The target is a DUF2124 domain-containing protein from Methanobrevibacter: MEDVSEFKGINGQLVSFKNEVEGADKITFIGSPGVCTPFAELLSYAVRNKENHFIPLLDIDDAHQFEFKPYGMVLKDEVSNPRDADVVVLLGGLTMPKYEVAFDDLNALIGDVLKEDGKIVGVCFMDMFAKAGWLDKVDFDSVIDASILGVVKK

The starting binder is a nanobody, numbered sequentially along its chain: QVQLVESGGGLVQPGGSLRLSCAASGFSISTFNMGWFRQDPGKEREFVAALDVVYDETAYADSVKGRFTISRDNAKNTLYLQMNNPKPEDTAVYYCARLGLLSPVTSAESAKYWGQGTQVTVSS

The predicted pose of the binder on its target:
């Protein structure tokens, strides 16, 4: 995969995400609970007019829909149906070695969730999908990758 | 197809030990919360032990803490319950369960897949 555009800051990441999912009505995020959830909330907030679902790790039967609140996006208590998504968003926390995600299991899950002709979008930090070897194993349509460089002032 | 098959149950003396196994198929246990529950006839299933894969933590019922140990072998796709120093009150049918990832691991109501159970009898 080659770099096609550049962005700065969290707002730039959100604008890039909005562009990648512009035509979608239903989006299903797949990620690690806790680690990925804050980013899924932020991304789904940017597209809160769309239907947004979250699958924890690979458990399609434990999906929940995001609901907009004045204080941000939250997951609803009831299990939801994440299938027939226009876009599947894979979050970088899935790549953590402790999960030992098998690509056959992951690609089967994506196939079960994603509509025919749907898009696979990755969102990660610090090149996590490339470092984990996922770029060659998952048929990403795009990956939004960000690096964070900051300072502590005293 | 998700399947959970318990084994290793049987008769054990108080103060002895027994190891239960739960062979999982149709999914990889490395990405799911897993647990052990037990049930006496006529009663509801009682939480025994669980693994939380997101936080890499274990949870135990107070009645088994220090005596029972939950563990897993991801390569064998198998969950274990090591039962040390069992007591007569530990006599029950033990069930393996695949637990939800967005609910408390102690909750039997969040589990959608159960094994058929294995009987453990601690002689009095």
């Amino acid at each position: 995969m080659e770099d096609v555009s550049e962005f700065k800051g969290i707002n730039g990441q959100l604008v890039s995400f909005k562009n990648e999912v512009e035509g979608a009505d239903k989006i299903t995020f797949i990620g690690s609970p806790g680690v990925c959830t804050p980013f899924a909330e932020l991304l789904s907030y940017a597209v809160r007019n769309k239907e947004n679902h979250f699958i924890p790790l690979l458990d399609i039967d434990d999906a929940h829909q995001f609901e907009f609140k004045p204080y941000g996006m939250v997951l609803k208590d009831e299990v939801s149906n994440p299938r027939d998504a226009d876009v599947v968003v894979l979050l970088g926390g899935l790549t953590m070695p402790k999960y030992e995600v098998a690509f056959d299991d992951l690609n089967a899950l994506i196939g079960d969730v994603l509509k025919e002709d749907g898009k696979i979008v990755g969102v990660c930090f610090m090149d996590m999908f490339a470092k984990a070897g996922w770029l060659d194993k998952v048929d990403f349509d795009s990956v939004i990758d960000a690096s964070i460089l900051g300072v502590v002032k005293k | 197809q998700v399947q959970l098959v318990e084994s290793g149950g049987g008769l054990v003396q108080p103060g002895g030990s027994l190891r239960l196994s739960c062979a999982a198929s149709g999914f990889s246990i490395s990405t799911f919360n897993m647990g052990w529950f037990r049930q006496d006839p006529g009663k509801e299933r009682e939480f025994v032990a669980a693994l939380d894969v997101v936080y890499d933590e274990t949870a135990y019922a107070d009645s088994v803490k220090g005596r029972f140990t939950i563990s897993r072998d991801n390569a064998k796709n198998t969950l274990y319950l090591q039962m040390n120093n069992p007591k007569p009150e530990d006599t029950a049918v033990y069930y393996c369960a695949r637990l939800g990832l967005l609910s408390p691991v102690t909750s039997a109501e969040s589990a959608k897949y159960w094994g058929q159970g294995t009987q453990v009898t601690v002689s009095s």

The site is made mostly of target loops and includes nonpolar Pro33, Pro56 and Leu57, acidic Asp59, Asp61 and Asp62, and helical Lys98 and Tyr99. All structures and outcomes here are computed, so every effect on binding is a prediction. Each variant is compared with the parent sequence, the best design up to that point.

What does L101T do in CDR3, where the binder's Leu101 rests against target Pro56 and Leu57 and bonds through its backbone to Asp62? Predicted affinity is higher, and the edit is kept. Threonine retains the Pro56 and Asp62 contacts and adds a hydrogen bond to Asp59, so its hydroxyl probably suits this acidic edge.

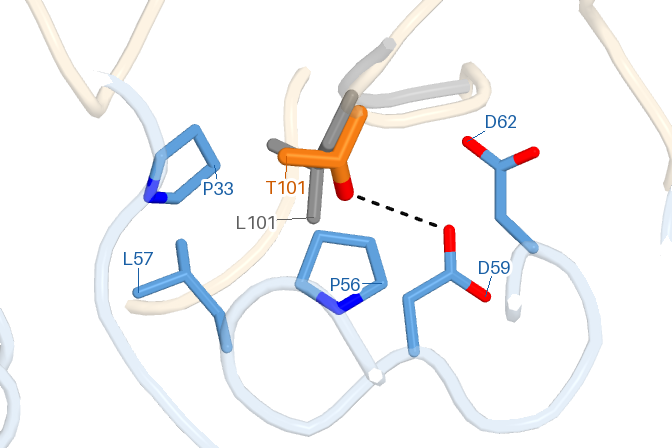
L101T near target Pro56, Leu57, Asp59 and Asp62, with the old side chain gray, the new one orange and the target blue. In every panel, a dashed line is a polar contact in that particular model; the discussion ignores those that don't recur across predictions.

How does V54D/S103T/K112H fare, given that Val54 in CDR2 meets target Pro33 and Lys98, while in CDR3 Ser103 grazes Asp62 and Lys112 engages Asp61? It comes out far behind in the prediction, without a reliable bound structure. Placing a charge against Pro33 or losing one beside Asp61 could be responsible.

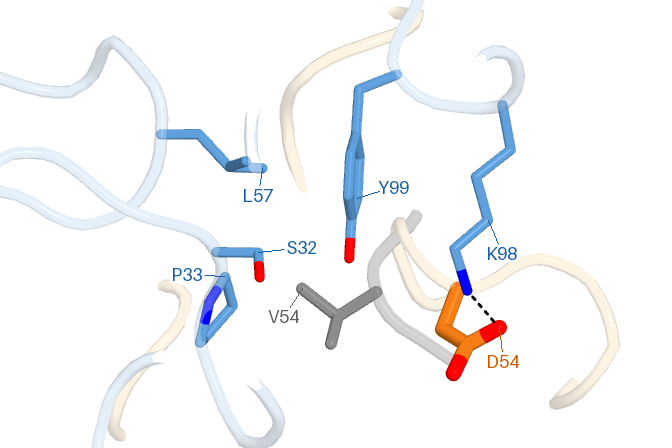
V54D near target Pro33, Leu57, Lys98 and Tyr99.

Next, T101V/L102F replaces the threonine bonded to target Asp59 and the leucine lying against Pro33, Pro56 and His64. What follows? Predicted affinity is lower. Phenylalanine reaches further, to target Phe54 and Leu75, but valine cannot hydrogen-bond to Asp59. The extra nonpolar contact may not repay that loss.

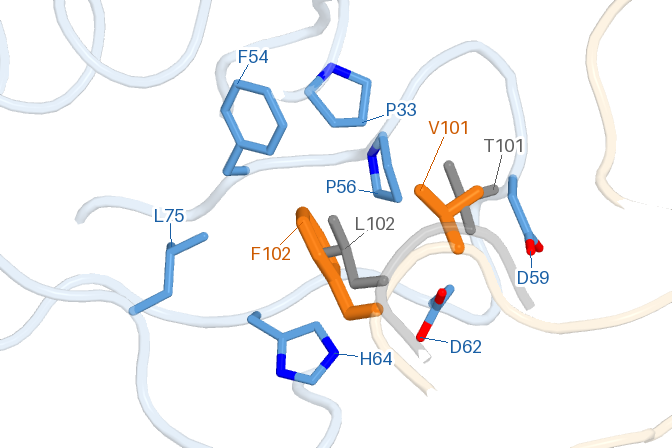
T101V/L102F near target Pro33, Phe54, Pro56, Asp59, His64 and Leu75.

What about F32Y/T101L, which alters the CDR1 ring beside target Leu58 and Asp59 and swaps out Thr101, another partner of Asp59? The pair is predicted to be deleterious. Tyrosine bonds to the Leu58 backbone, but the hydrogen bond from position 101 to Asp59 disappears. This agrees with the earlier preference for threonine, though tyrosine's own effect is unresolved.

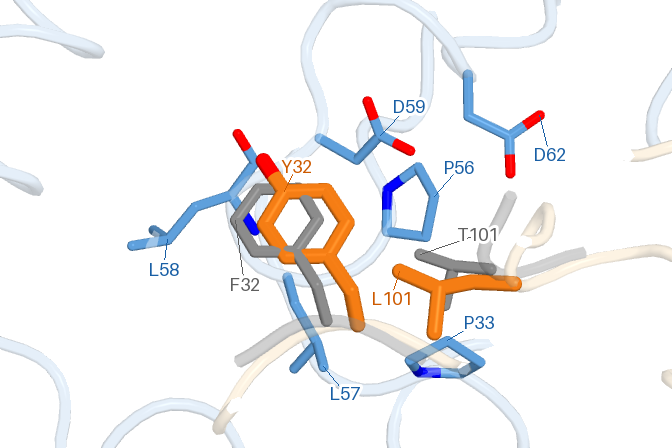
F32Y/T101L near target Pro56, Leu57, Leu58 and Asp59.

Y55R/L102A changes a CDR2 tyrosine with no lasting target contact and the leucine against Pro33, Pro56 and His64. Which way does it go? It comes out behind in the prediction. Arg55 finds no regular partner, and Ala102 keeps only the backbone bond to Asp62. Uncovering the nonpolar patch is the likelier cost.

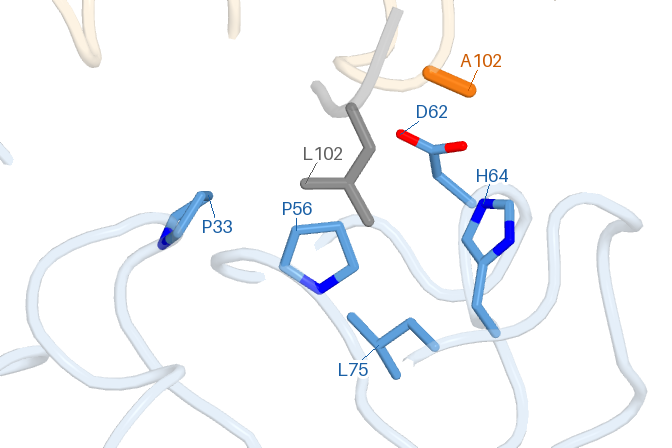
L102A near target Pro33, Pro56, His64 and Leu75.

In CDR1, Thr31 touches target Leu58 and Tyr99, and Phe32 touches Leu58 and Asp59. What happens with T31V/F32D? Predicted affinity is far lower, and the binder's placement is uncertain. An aspartate at 32 would lose the ring's packing and could repel Asp59, although valine may contribute too.

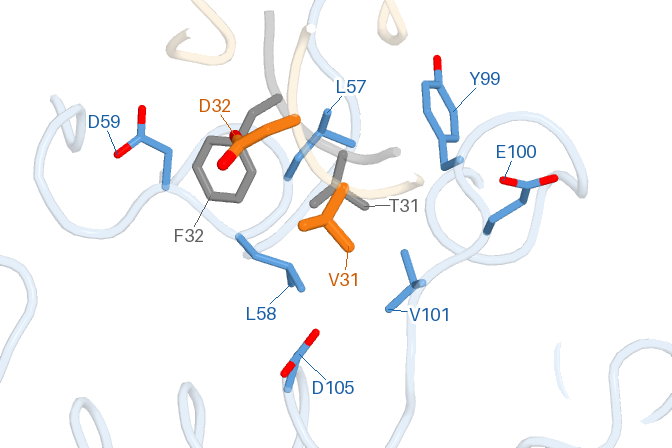
T31V/F32D near target Leu58, Asp59 and Tyr99.

What is the effect of S28K/R98F/G100H, where CDR1's Ser28 bonds to target Asp105, CDR3's Arg98 pairs with Asp61, and Gly100 brushes Asp59 and Asp62? The set is predicted to be strongly deleterious, leaving no trustworthy complex. Losing the arginine's salt bridge is a plausible cause, as is crowding by histidine.

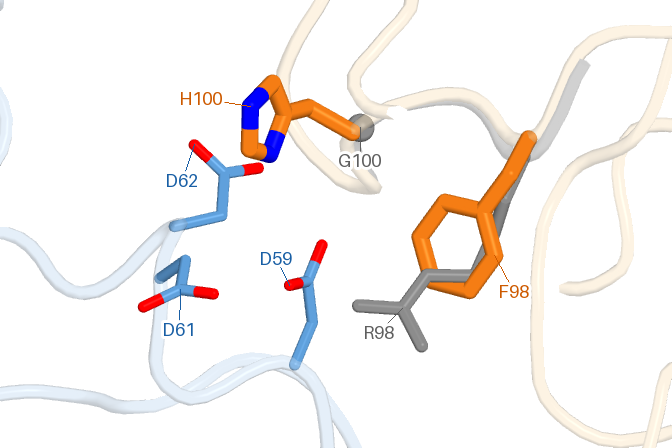
R98F/G100H near target Asp59, Asp61 and Asp62.

L99Y/T101N/Y113R replaces three CDR3 residues: Leu99 skims target Asp59, Thr101 bonds to it, and Tyr113 bonds to Asp61. How does it compare? Predicted affinity is lower. Tyr99 remains peripheral, Arg113 forms a salt bridge with Asp61, and Asn101 bonds to the Pro56 backbone while holding Asp59 only through its own backbone. Losing threonine's side-chain bond may matter, as may the lost contacts of Ser28, Phe32 and Lys112.

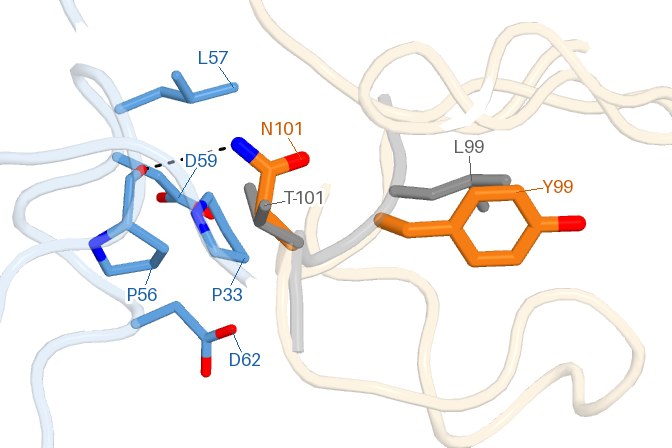
L99Y/T101N near target Pro56, Asp59 and Asp62.

Where does V53G/L102R land, given that CDR2's Val53 only skirts target Leu57, Lys98 and Tyr99, while Leu102 covers Pro33, Pro56 and His64? It falls far behind in the prediction, with no dependable docking. Arginine probably suits the largely nonpolar patch poorly, and glycine may loosen CDR2.

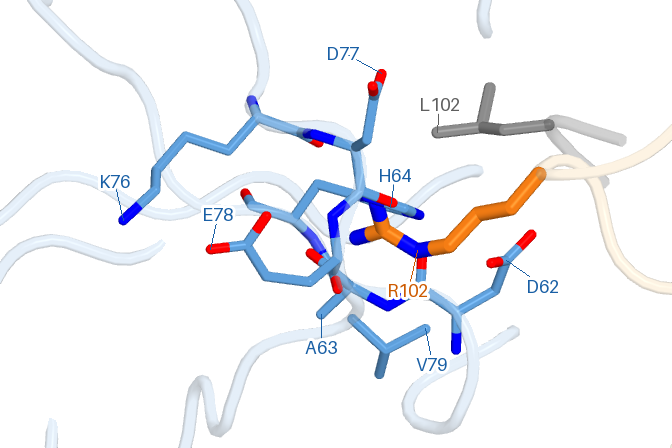
L102R, laid onto the parent's pose, near target Asp62, His64, Asp77 and Glu78.

And V53I alone, at that same light contact with target Leu57, Lys98 and Tyr99? It is predicted to be deleterious. Isoleucine settles against Leu57 and Tyr99, but the binder's Thr101 loses its Pro56 contact and Asp59 hydrogen bond. The added bulk seems to disturb a more useful neighbor.

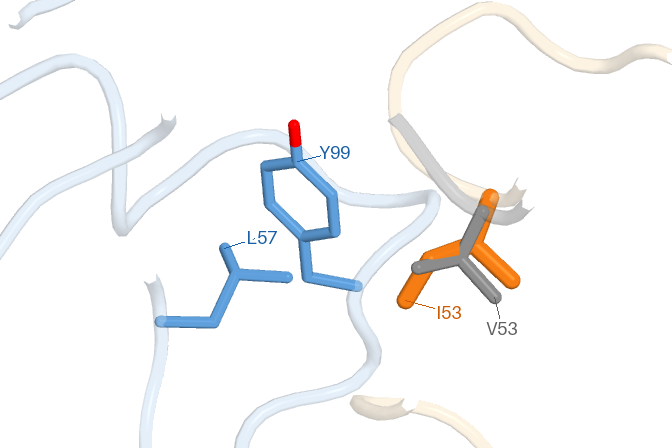
V53I near target Leu57 and Tyr99.

What comes of S28R/T31P/K112R, replacing the serine bonded to target Asp105, the threonine against Leu58 and Tyr99, and the lysine beside Asp61? It comes out ahead in the prediction and becomes the parent sequence. Arg28 lies along Ala102 and forms a salt bridge with Asp105, Pro31 keeps the Leu58 contact, and Arg112 pairs with Asp62. The binder's Ser30 also gains a bond to the Glu100 backbone. Charge pairing and a stiffer CDR1 could both help, but their shares are unknown.

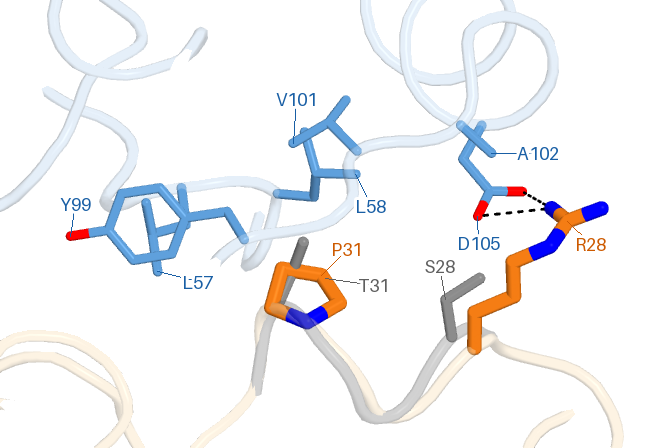
S28R/T31P near target Leu58, Tyr99, Ala102 and Asp105.

Does A111V matter, at a CDR3 alanine that makes no regular contact with the target? It is predicted to be neutral, and the parent sequence stays. Valine also stays clear of the target. Salt bridges from binder Asp56 to target Lys98 and from binder Arg98 to target Asp61 drop out without evident cost, which the contacts do not explain.

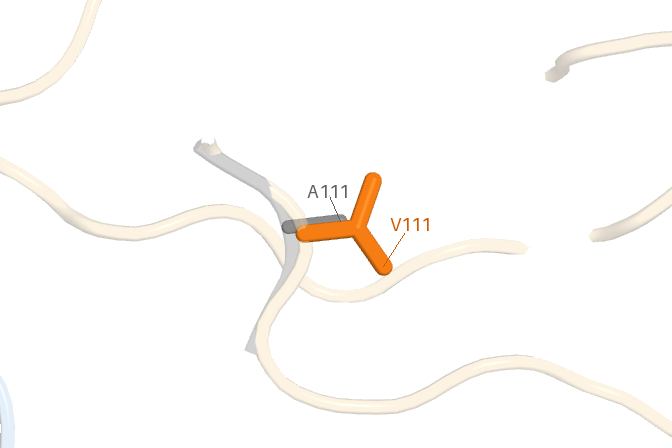
A111V, with no target residue close enough to draw.

How does V53I/D56H/R112Y perform, with Val53 now against target Tyr99, CDR2's Asp56 paired with Lys98, and Arg112 paired with Asp62? Predicted affinity is much lower. Ile53 still meets Tyr99, His56 has no stable partner, and Tyr112 touches Asp61 and Val79 and bonds to Asp62. Thr101 again loses Pro56, so the isoleucine penalty may be compounded by removing the charges.

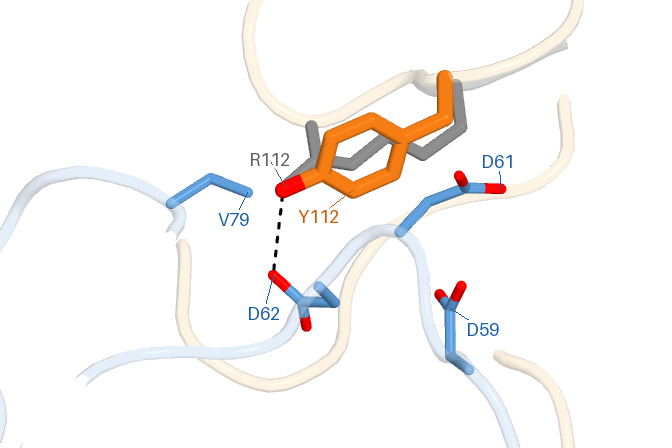
R112Y near target Asp61, Asp62 and Val79.

R28N/S30T/L102I alters the arginine paired with target Asp105, the serine bonded to the backbones of Tyr99 and Glu100, and the leucine against Pro33, Pro56 and His64. What results? It is predicted to be strongly deleterious. Asn28 hardly reaches Asp105, and Thr30 touches Glu100 without those bonds. Ile102 gains Leu75 but loses Pro33 and its backbone bond to Asp62. Chemically similar replacements may therefore have the wrong shape here.

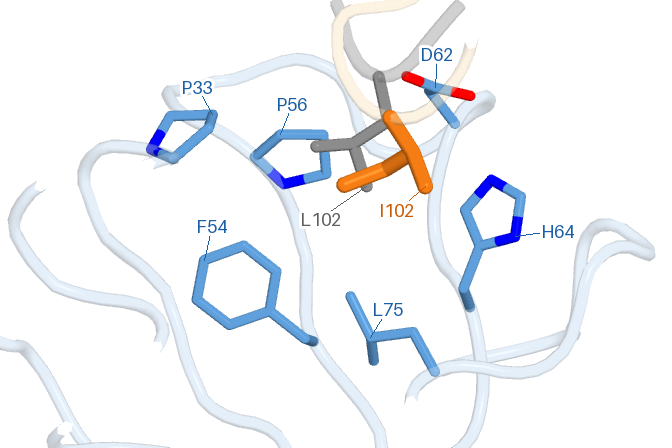
L102I near target Pro33, Pro56, Asp62, His64 and Leu75.

What does Y55R/G100N do, where Tyr55 lightly touches target Gly34 and Lys98, and Gly100 brushes Asp59 and Asp62? Predicted affinity is higher, and both edits are kept. Asn100 fits against Asp62, while Arg55 holds no lasting contact. The added packing or the extra positive charge near an acidic site may help. However, the salt bridges of binder Asp56 and Arg112 vanish, so the contacts explain the gain only partly.

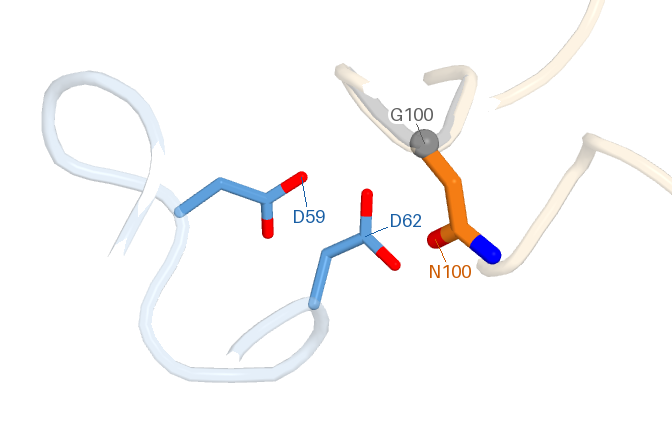
G100N near target Asp59 and Asp62.

The best design overall carries S28R/T31P/Y55R/G100N/L101T/K112R and comes out far ahead of the start in the prediction, with a confidently modeled interface: QVQLVESGGGLVQPGGSLRLSCAASGFRISPFNMGWFRQDPGKEREFVAALDVVRDETAYADSVKGRFTISRDNAKNTLYLQMNNPKPEDTAVYYCARLNTLSPVTSAESARYWGQGTQVTVSS

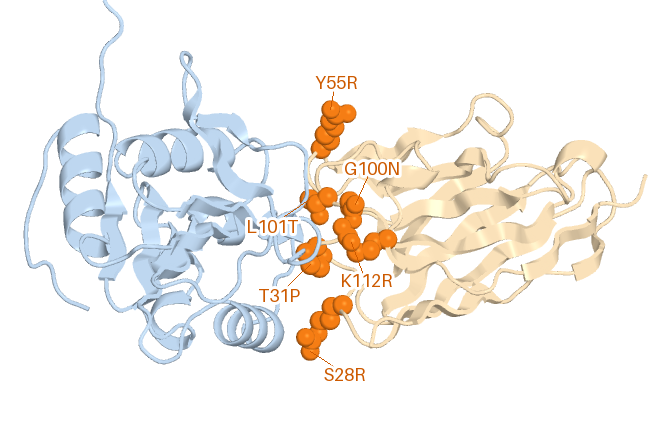
The final complex, with the target pale blue, the binder pale orange and the changed side chains as orange spheres.

The predictions favor a binder that meets this target's aspartates with hydrogen-bond donors and positive charge. The clearest case is threonine at 101, which bonds to Asp59 while touching Pro56. Arg98 pairs with Asp59 and Asp61, Arg112 and Tyr113 also engage Asp61, and Asn100 rests against Asp62. Further along, Arg28 pairs with Asp105, Ser30 bonds to the backbones of Tyr99 and Glu100, and framework Asn74 bonds to Glu100.

The nonpolar patches favor closely fitted side chains: leucine at 102 against Pro33, Pro56 and His64, valine at 54 against Pro33, and proline at 31 and phenylalanine at 32 against Leu58. The predictions argue against enlarging Val53 to isoleucine or giving up Thr101. With less certainty, because these edits came in groups, they also discourage aspartate at 32 or 54, replacing Leu102, and removing the positive charge at 28, 98 or 112.